# Reshaping a minibinder's interface with a histidine triad protein

The target was a bacterial histidine triad nucleotide-binding protein.

Target sequence: MAGSNDNIFMQIINREIPAEIVYENDTVLAFKDIEPKAPIHILIVPKRCIQDVSSCQDDDGHVLGQLILAARDLAKKFEIKEGLRLVINEGKDGGQTVAHLHVHLLAGRSFDWPPG

Starting binder: MKYKLKLIKESKDFEIYEEELKDGEKIKIFLIMGYLIIKYTVKGETFVFFITKKGKVKAYKVSKNKYELIKILDYVDDELEKLVKIAREYVNQ

The predicted pose of the binder on its target:
């Protein structure tokens, strides 16, 4: 818990680090990834610092739902017609590099199965 | 011309440097997990440069959080002055 409030996503939320913000409400913020891995690559984050899925509390359901609904709204905004992939990375094996829960919205190309 | 950037904020994942130049120009540099962001203000206009780990630069003019892409280029060898020139040329045309 301590130290997660200094992470880069909190700095973006507080407008202290620049980001190309594409969606915002009272609960979540979304911005373009600086080094996209797909034609559409957007990061969706809760404005409250939650480290990962495993650290969510029982009453975080609304926040988690808002992350997914933001992805739906972004799919409409960016006219994503052929599908998308949502990814949440957790921990070292999941490839999480920022200790602030974030959903990757990936679209604009085919994505292989399995995912890794 | 060399810039004398001052570290103004630091954490394990980022460092932010700043220099106030003459005539109200200001440079802010954000070093973030291997990415570089440069924010430059000149003649009341704000420019943001996003630089990938591979050195590709997307240059934006920014107004009230709206990002207008103005140029894509390669960034090499700490050429901050090259990016400043892009912004200066934009405001002087």
């Amino acid at each position: 818990m301590a130290g997660s409030n200094d992470n880069i996503f909190m700095q973006i939320i507080n407008r202290e680090i620049p980001a190309e913000i594409v969606y915002e409400n009272d609960t979540v913020l979304a911005f373009k990834d600086i080094e996209p891995k797909a034609p559409i690559h957007i990061l969706i984050v809760p404005k409250r610092c939650i480290q990962d899925v495993s650290s969510c509390q029982d009453d975080d359901g609304h926040v988690l739902g808002q992350l997914i609904l933001a992805a739906r709204d972004l799919a409409k905004k960016f006219e994503i017609k052929e599908g998308l992939r949502l990814v949440i990375n957790e921990g070292k094996d999941g490839g999480q590099t920022v200790a602030h829960l974030h959903v990757h919205l990936l679209a604009g190309r085919s994505f292989d199965w399995p995912p890794g | 011309m060399k810039y004398k950037l001052k570290l103004i904020k630091e954490s394990k994942d980022f460092e932010i440097y700043e220099e106030e130049l003459k005539d109200g120009e200001k440079i802010k540099i954000f070093l973030i997990m291997g990415y570089l962001i440069i924010k430059y203000t000149v003649k009341g206009e704000t420019f943001v440069f996003f630089i990938t780990k591979k050195g590709k630069v997307k240059a934006y003019k920014v107004s009230k959080n709206k990002y207008e892409l103005i140029k894509i280029l390669d960034y090499v060898d700490d050429e901050l002055e090259k990016l400043v020139k892009i912004a200066r040329e934009y405001v002087n045309q």

All structures and binding effects described here were predicted by computation, and none was measured.

## The aromatic side chains and their neighbors

With the starting design as the template, F14G+Y60N+Y67I sharply lowered predicted affinity. Binder F14 had rested against target I8, Q11 and I17, while binder Y60 and Y67 had hydrogen-bonded to target E20 and the A19 backbone, respectively. The variant could not be placed reliably on the target. Removing all three rings probably cost both buried surface and polar anchoring.

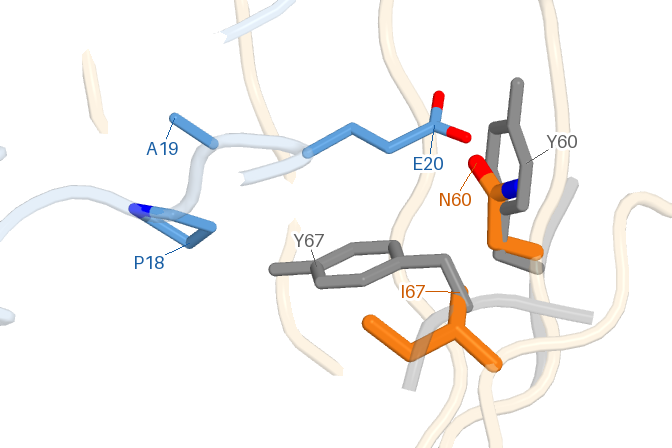
Y67I and Y60N overlaid on the template's pose, with old side chains gray, new ones orange, and target P18, A19 and E20 blue. Dashes in these pictures mark polar contacts in a single prediction; the description keeps to bonds found in a majority of the models.

With K9E+D13A+F30N+F50R, modelled binding came out far weaker than for the template, and no dependable pose emerged. Binder K9 had formed a salt bridge with target E16, which a glutamate would tend to repel. Binder F30 and F50 had together covered target I17, P18, A19 and I34, a nonpolar patch probably ill suited to asparagine and arginine.

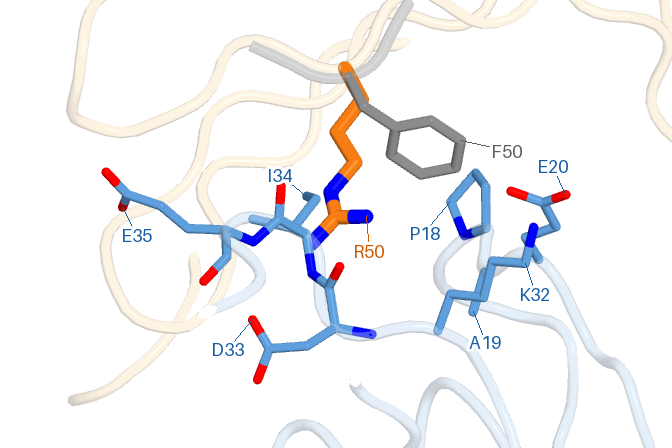
F50R overlaid on the template's pose, near target P18, A19, E20 and I34.

S11T+L21K+D23N left the predicted stability of the complex essentially unchanged. Threonine at binder position 11 only grazed target D6, as serine had, and the other two positions made no lasting contact before or after. The template was kept.

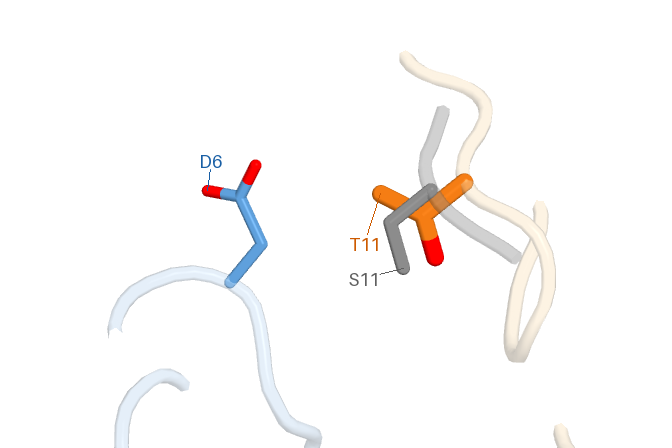
S11T beside target D6.

When D13Y+I37M+Y67I was introduced, computed binding declined steeply and the pose became uncertain. Binder D13 had only brushed target I8, whereas binder I37 had sat against target P18 and I34. Isoleucine at position 67 again lacked the hydroxyl to bond with the target backbone, a plausible cause, although the other mutations may have contributed.

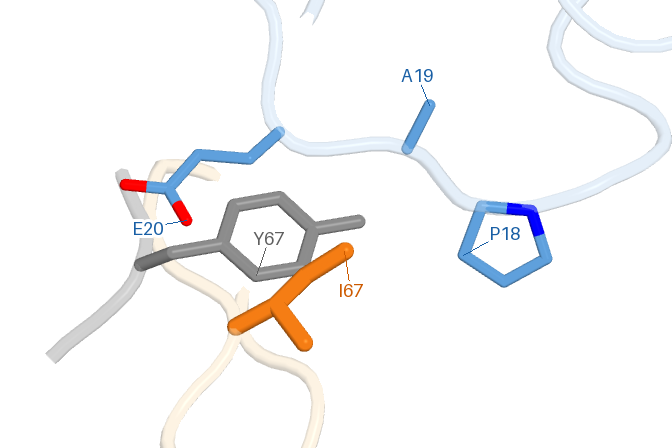
Y67I with target P18, A19 and E20.

In the presence of D13Y+I16L+F50W, predicted binding appeared greatly diminished. Binder D13 and I16 had been marginal to the interface, but F50 had lain against target P18, A19 and I34. Tryptophan may have been too bulky there, though no reliable pose was available to check this, and D13Y had also featured in the preceding loss.

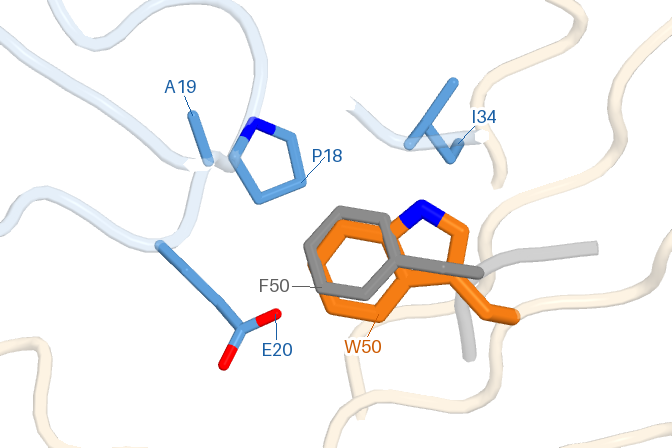
F50W with target P18, A19, E20 and I34.

## Around the target's loop from R15 to E20

Relative to the template, I16L+Y35K+Y67D greatly reduced expected affinity. Binder K35 still leaned on target I34 and E35 but lost the tyrosine's hydrogen bond to E35. Binder D67 gave up target A19 and E20 and scarcely reached R15. A short, acidic side chain was probably a poor neighbor for target E20, whose new salt bridge with binder K58 did not make up the loss.

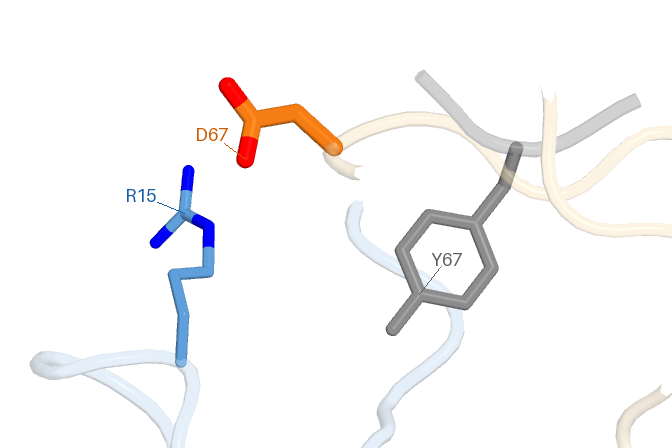
Y67D near target R15, with the old binder overlaid on the new pose.

With F50L+Y60I+N65T, binding was computed to be much weaker. Binder L50 kept target I34 but lost P18 and A19, and binder I60 could not hydrogen-bond to target E20. Binder Y67, although unmutated, also lost its bond to the target backbone, so some of the damage may have been indirect.

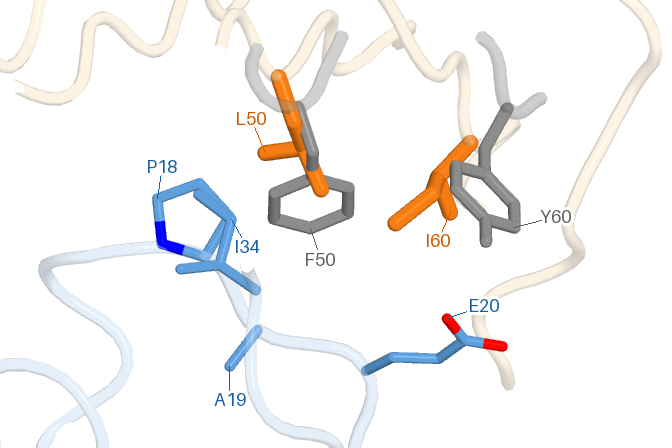
F50L and Y60I with target P18, A19, E20 and I34.

S11K+F30V+K54H left the modelled complex about as stable as before. The smaller binder V30 held target I17 but no longer reached P18. Meanwhile, binder K11 and K28 gained salt bridges with target D6 and E16, respectively, which may have offset the lost packing. The starting design remained the template.

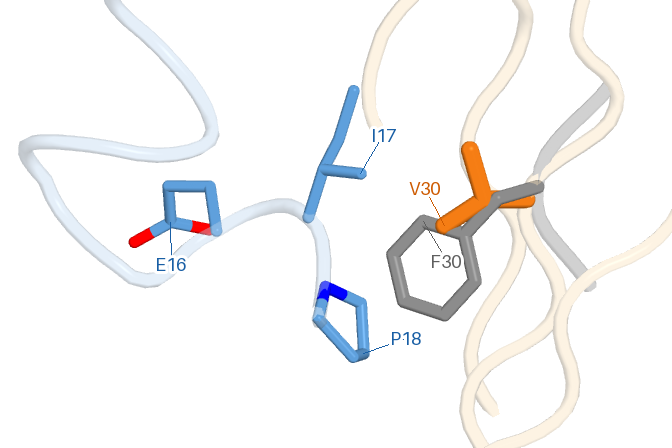
F30V with target E16, I17 and P18.

When D23N+Y35G+N65E was introduced, predicted binding improved, and this variant became the template. Binder N65 had merely skimmed target R15, whereas the longer, negatively charged E65 lay against it and formed a salt bridge, despite the like charge of target E24 nearby. Binder G35 gave up target I34 and E35, and binder N23 stayed out of contact. Elsewhere, binder S11 and D13 gained hydrogen bonds to the target backbone at D6 and I8. The salt bridge was an appealing explanation, but no variant separated it from the glycine's effect.

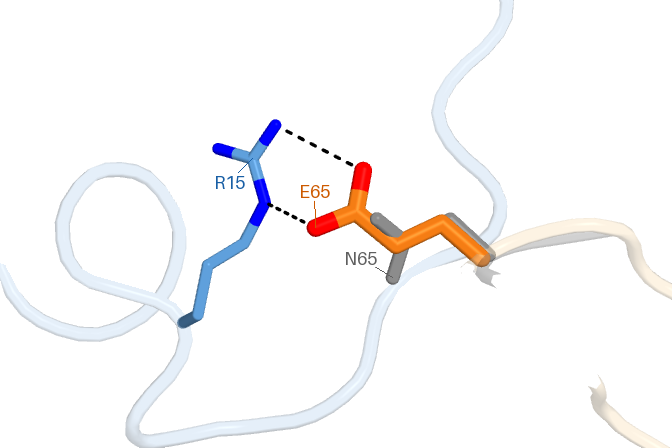
N65E beside target R15.

## The contacts around target I8 and I34

With F14L+I51E+K54R present, modelled binding appeared much diminished against the new template. Binder F14 had spanned target N7, I8, Q11 and I17, of which leucine kept only I17, and nearby hydrogen bonds to target Q11 and D6 disappeared. Binder E51 made no stable contact, but its charge may have unsettled its own strand, so the leucine could not be blamed alone.

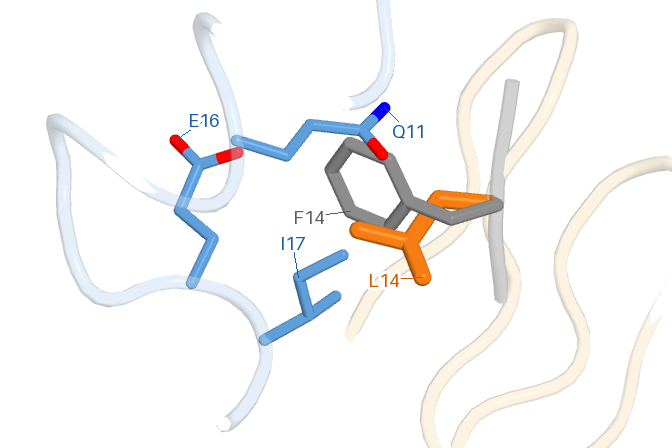
F14L near target Q11, E16 and I17, with the old binder overlaid on the new pose.

Taking the template as the baseline, F50H+T52E+K54F+Y67E lowered computed affinity by a wide margin. Binder H50 retained only target I34, binder E67 lost target A19 and E20, and the salt bridge to target R15 vanished. The new glutamates replaced residues that had faced target E35 and E20, so charge repulsion probably added to the lost packing.

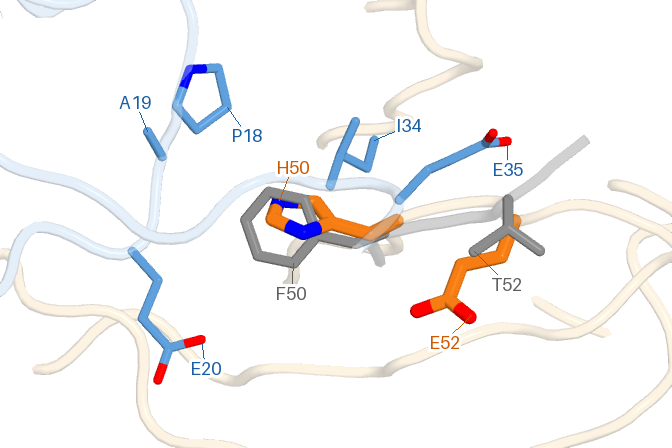
F50H and T52E with target P18, A19, E20, I34 and E35.

With F14L+I32K+F50I+K53E, predicted binding came out about equal to that of the template, which was kept. The pose shifted: binder L14 now met target D6, N7 and Q11, while binder K32 and I50 retained only target I8 and I34, respectively. New salt bridges from binder K9 and K28 to target D6 and E16 may have compensated. Leucine was thus tolerable at position 14 in at least one setting.

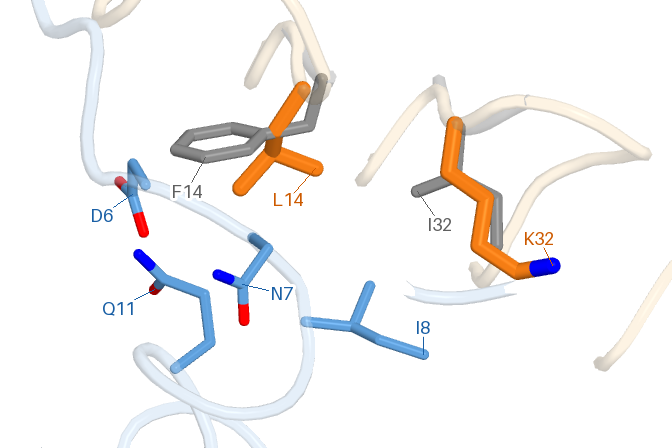
F14L and I32K near target D6, N7, I8 and Q11, with the old binder overlaid on the new pose.

## The rim and face of the binder's sheet

E10K+K12E+K58R made no clear difference to the computed stability of the complex and was not carried forward. None of the new side chains engaged the target consistently, which probably explained why even two charge reversals mattered so little.

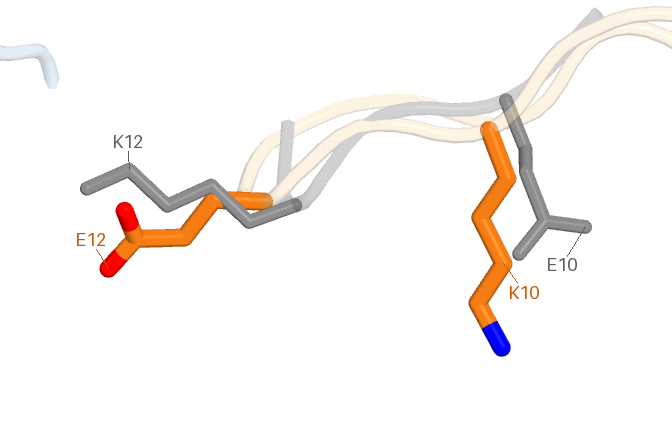
K12E and E10K, with no target residue near enough to draw.

On introducing F30K+M33H+I37Q+Y60F, expected binding fell steeply, and the binder adopted a different pose. Binder K30 left target I17 and P18 for a salt bridge with E20, binder H33 lost target T97, and binder F60 lacked the hydroxyl that had bonded to target E20. Binder Q37 did gain a hydrogen bond to the backbone of target P18, but the new polar contacts seemed a poor exchange for the nonpolar face.

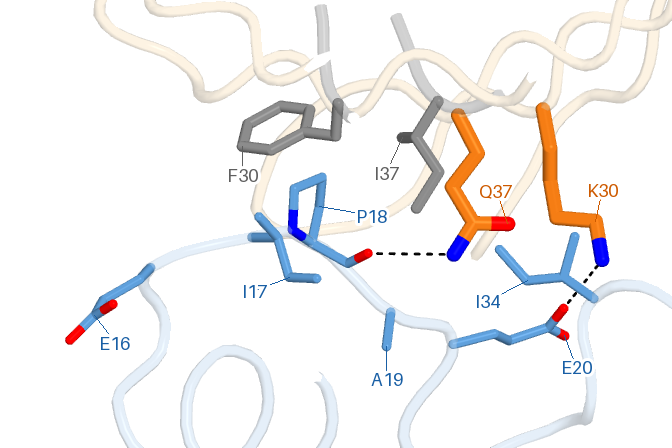
I37Q and F30K with target I17, P18, E20 and I34.

In the presence of I32V+F50L+N92Y, modelled binding appeared unaffected, and the template stayed. Binder V32 kept only target I8, binder L50 kept only target I34, and binder Y92 made no steady contact. Binder Y60 also lost its hold on target E20. This suggested that neither that contact nor the ring at position 50 was indispensable in this template.

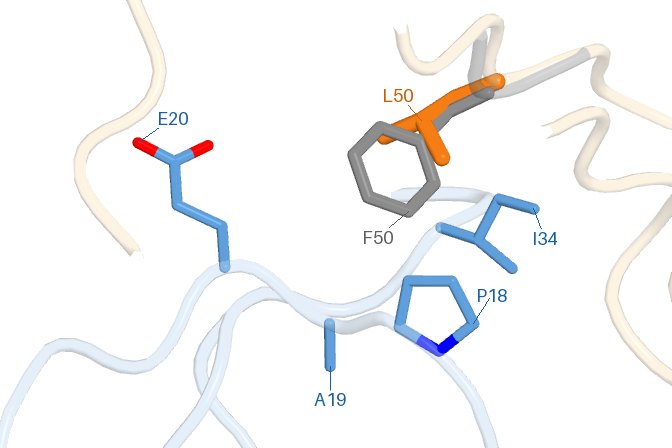
F50L with target P18, A19, E20 and I34.

Compared with the template, S11G+K39E+F50M+V84L raised predicted affinity, and all four mutations were carried forward. The flexible, nonpolar binder M50 fitted against target A19 and I34, and binder I37 regained target I34. Binder G11 lost the serine's hydrogen bond, but neighboring K12 settled against target D6 and bonded with it backbone to backbone, perhaps because glycine let the loop adjust. Binder E39 hardly touched target P18, and binder L84 had no lasting contact. No single mutation could be given the credit.

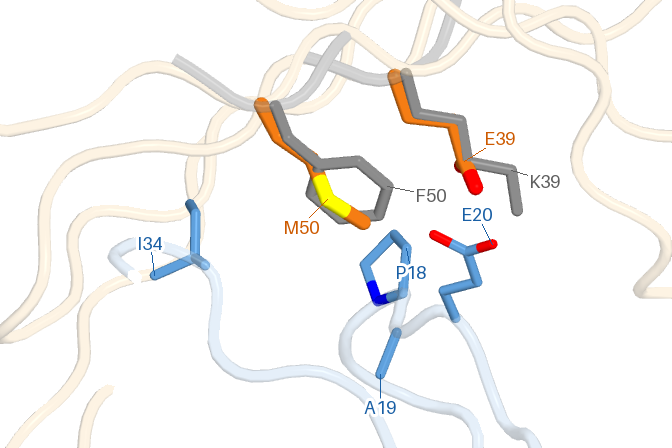
F50M and K39E with target P18, A19, E20 and I34.

With K2N+K12E+E19A, computed binding came out level with the template, which was retained. Binder E12 preserved both the packing and the hydrogen bond with target D6, as might be expected of a bond made through the main chain. Binder positions 2 and 19 remained outside the interface.

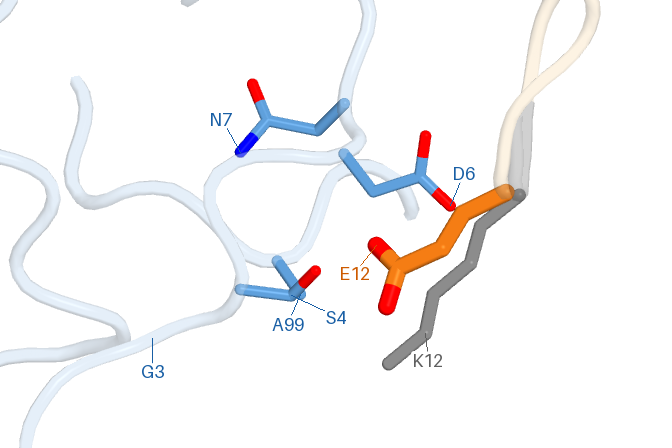
K12E with target G3, S4, D6, N7 and A99.

## The interface as a whole

The design with the best predicted binding carried S11G+D23N+Y35G+K39E+F50M+N65E+V84L, and its interface was modelled with confidence.

Final binder: MKYKLKLIKEGKDFEIYEEELKNGEKIKIFLIMGGLIIEYTVKGETFVFMITKKGKVKAYKVSKEKYELIKILDYVDDELEKLLKIAREYVNQ

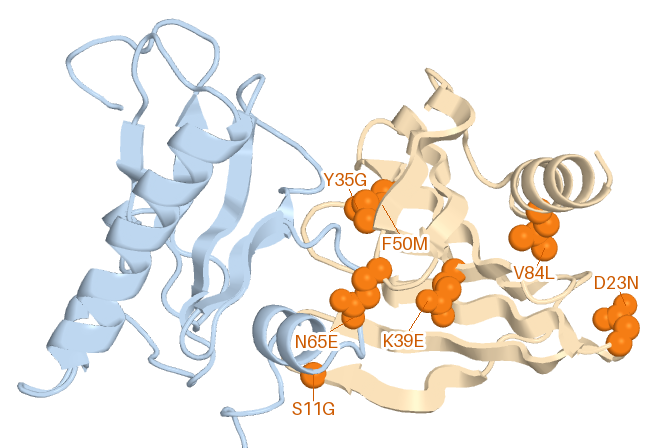
The final complex, with the target pale blue, the binder pale orange and side chains that differ from the start as orange spheres.

The predictions favored a nonpolar face over target I8, I17, P18, A19 and I34, supplied by binder F14, F30, I32, I37, V48 and M50. Size was somewhat negotiable: valine at 30, and leucine or isoleucine at 50, each appeared in a variant that held its ground, as did leucine at 14 and lysine at 32 in a shifted pose.

Around that face, they favored hydrogen bonds to the target backbone, from binder K12, D13 and Y67. Tyrosine at 67 had the most consistent support, since every variant replacing it fared far worse, though always with other mutations present. Replacements of binder Y60 also accompanied large losses, even though its contact seemed dispensable. Glutamate at 65, facing target R15, and glycines at 11 and 35 came with the gains.

The predictions argued against stripping several aromatic rings at once, placing polar or charged side chains at binder positions 30 and 50, enlarging position 50 to tryptophan, and putting acids at 52 and 67, opposite target E35 and E20.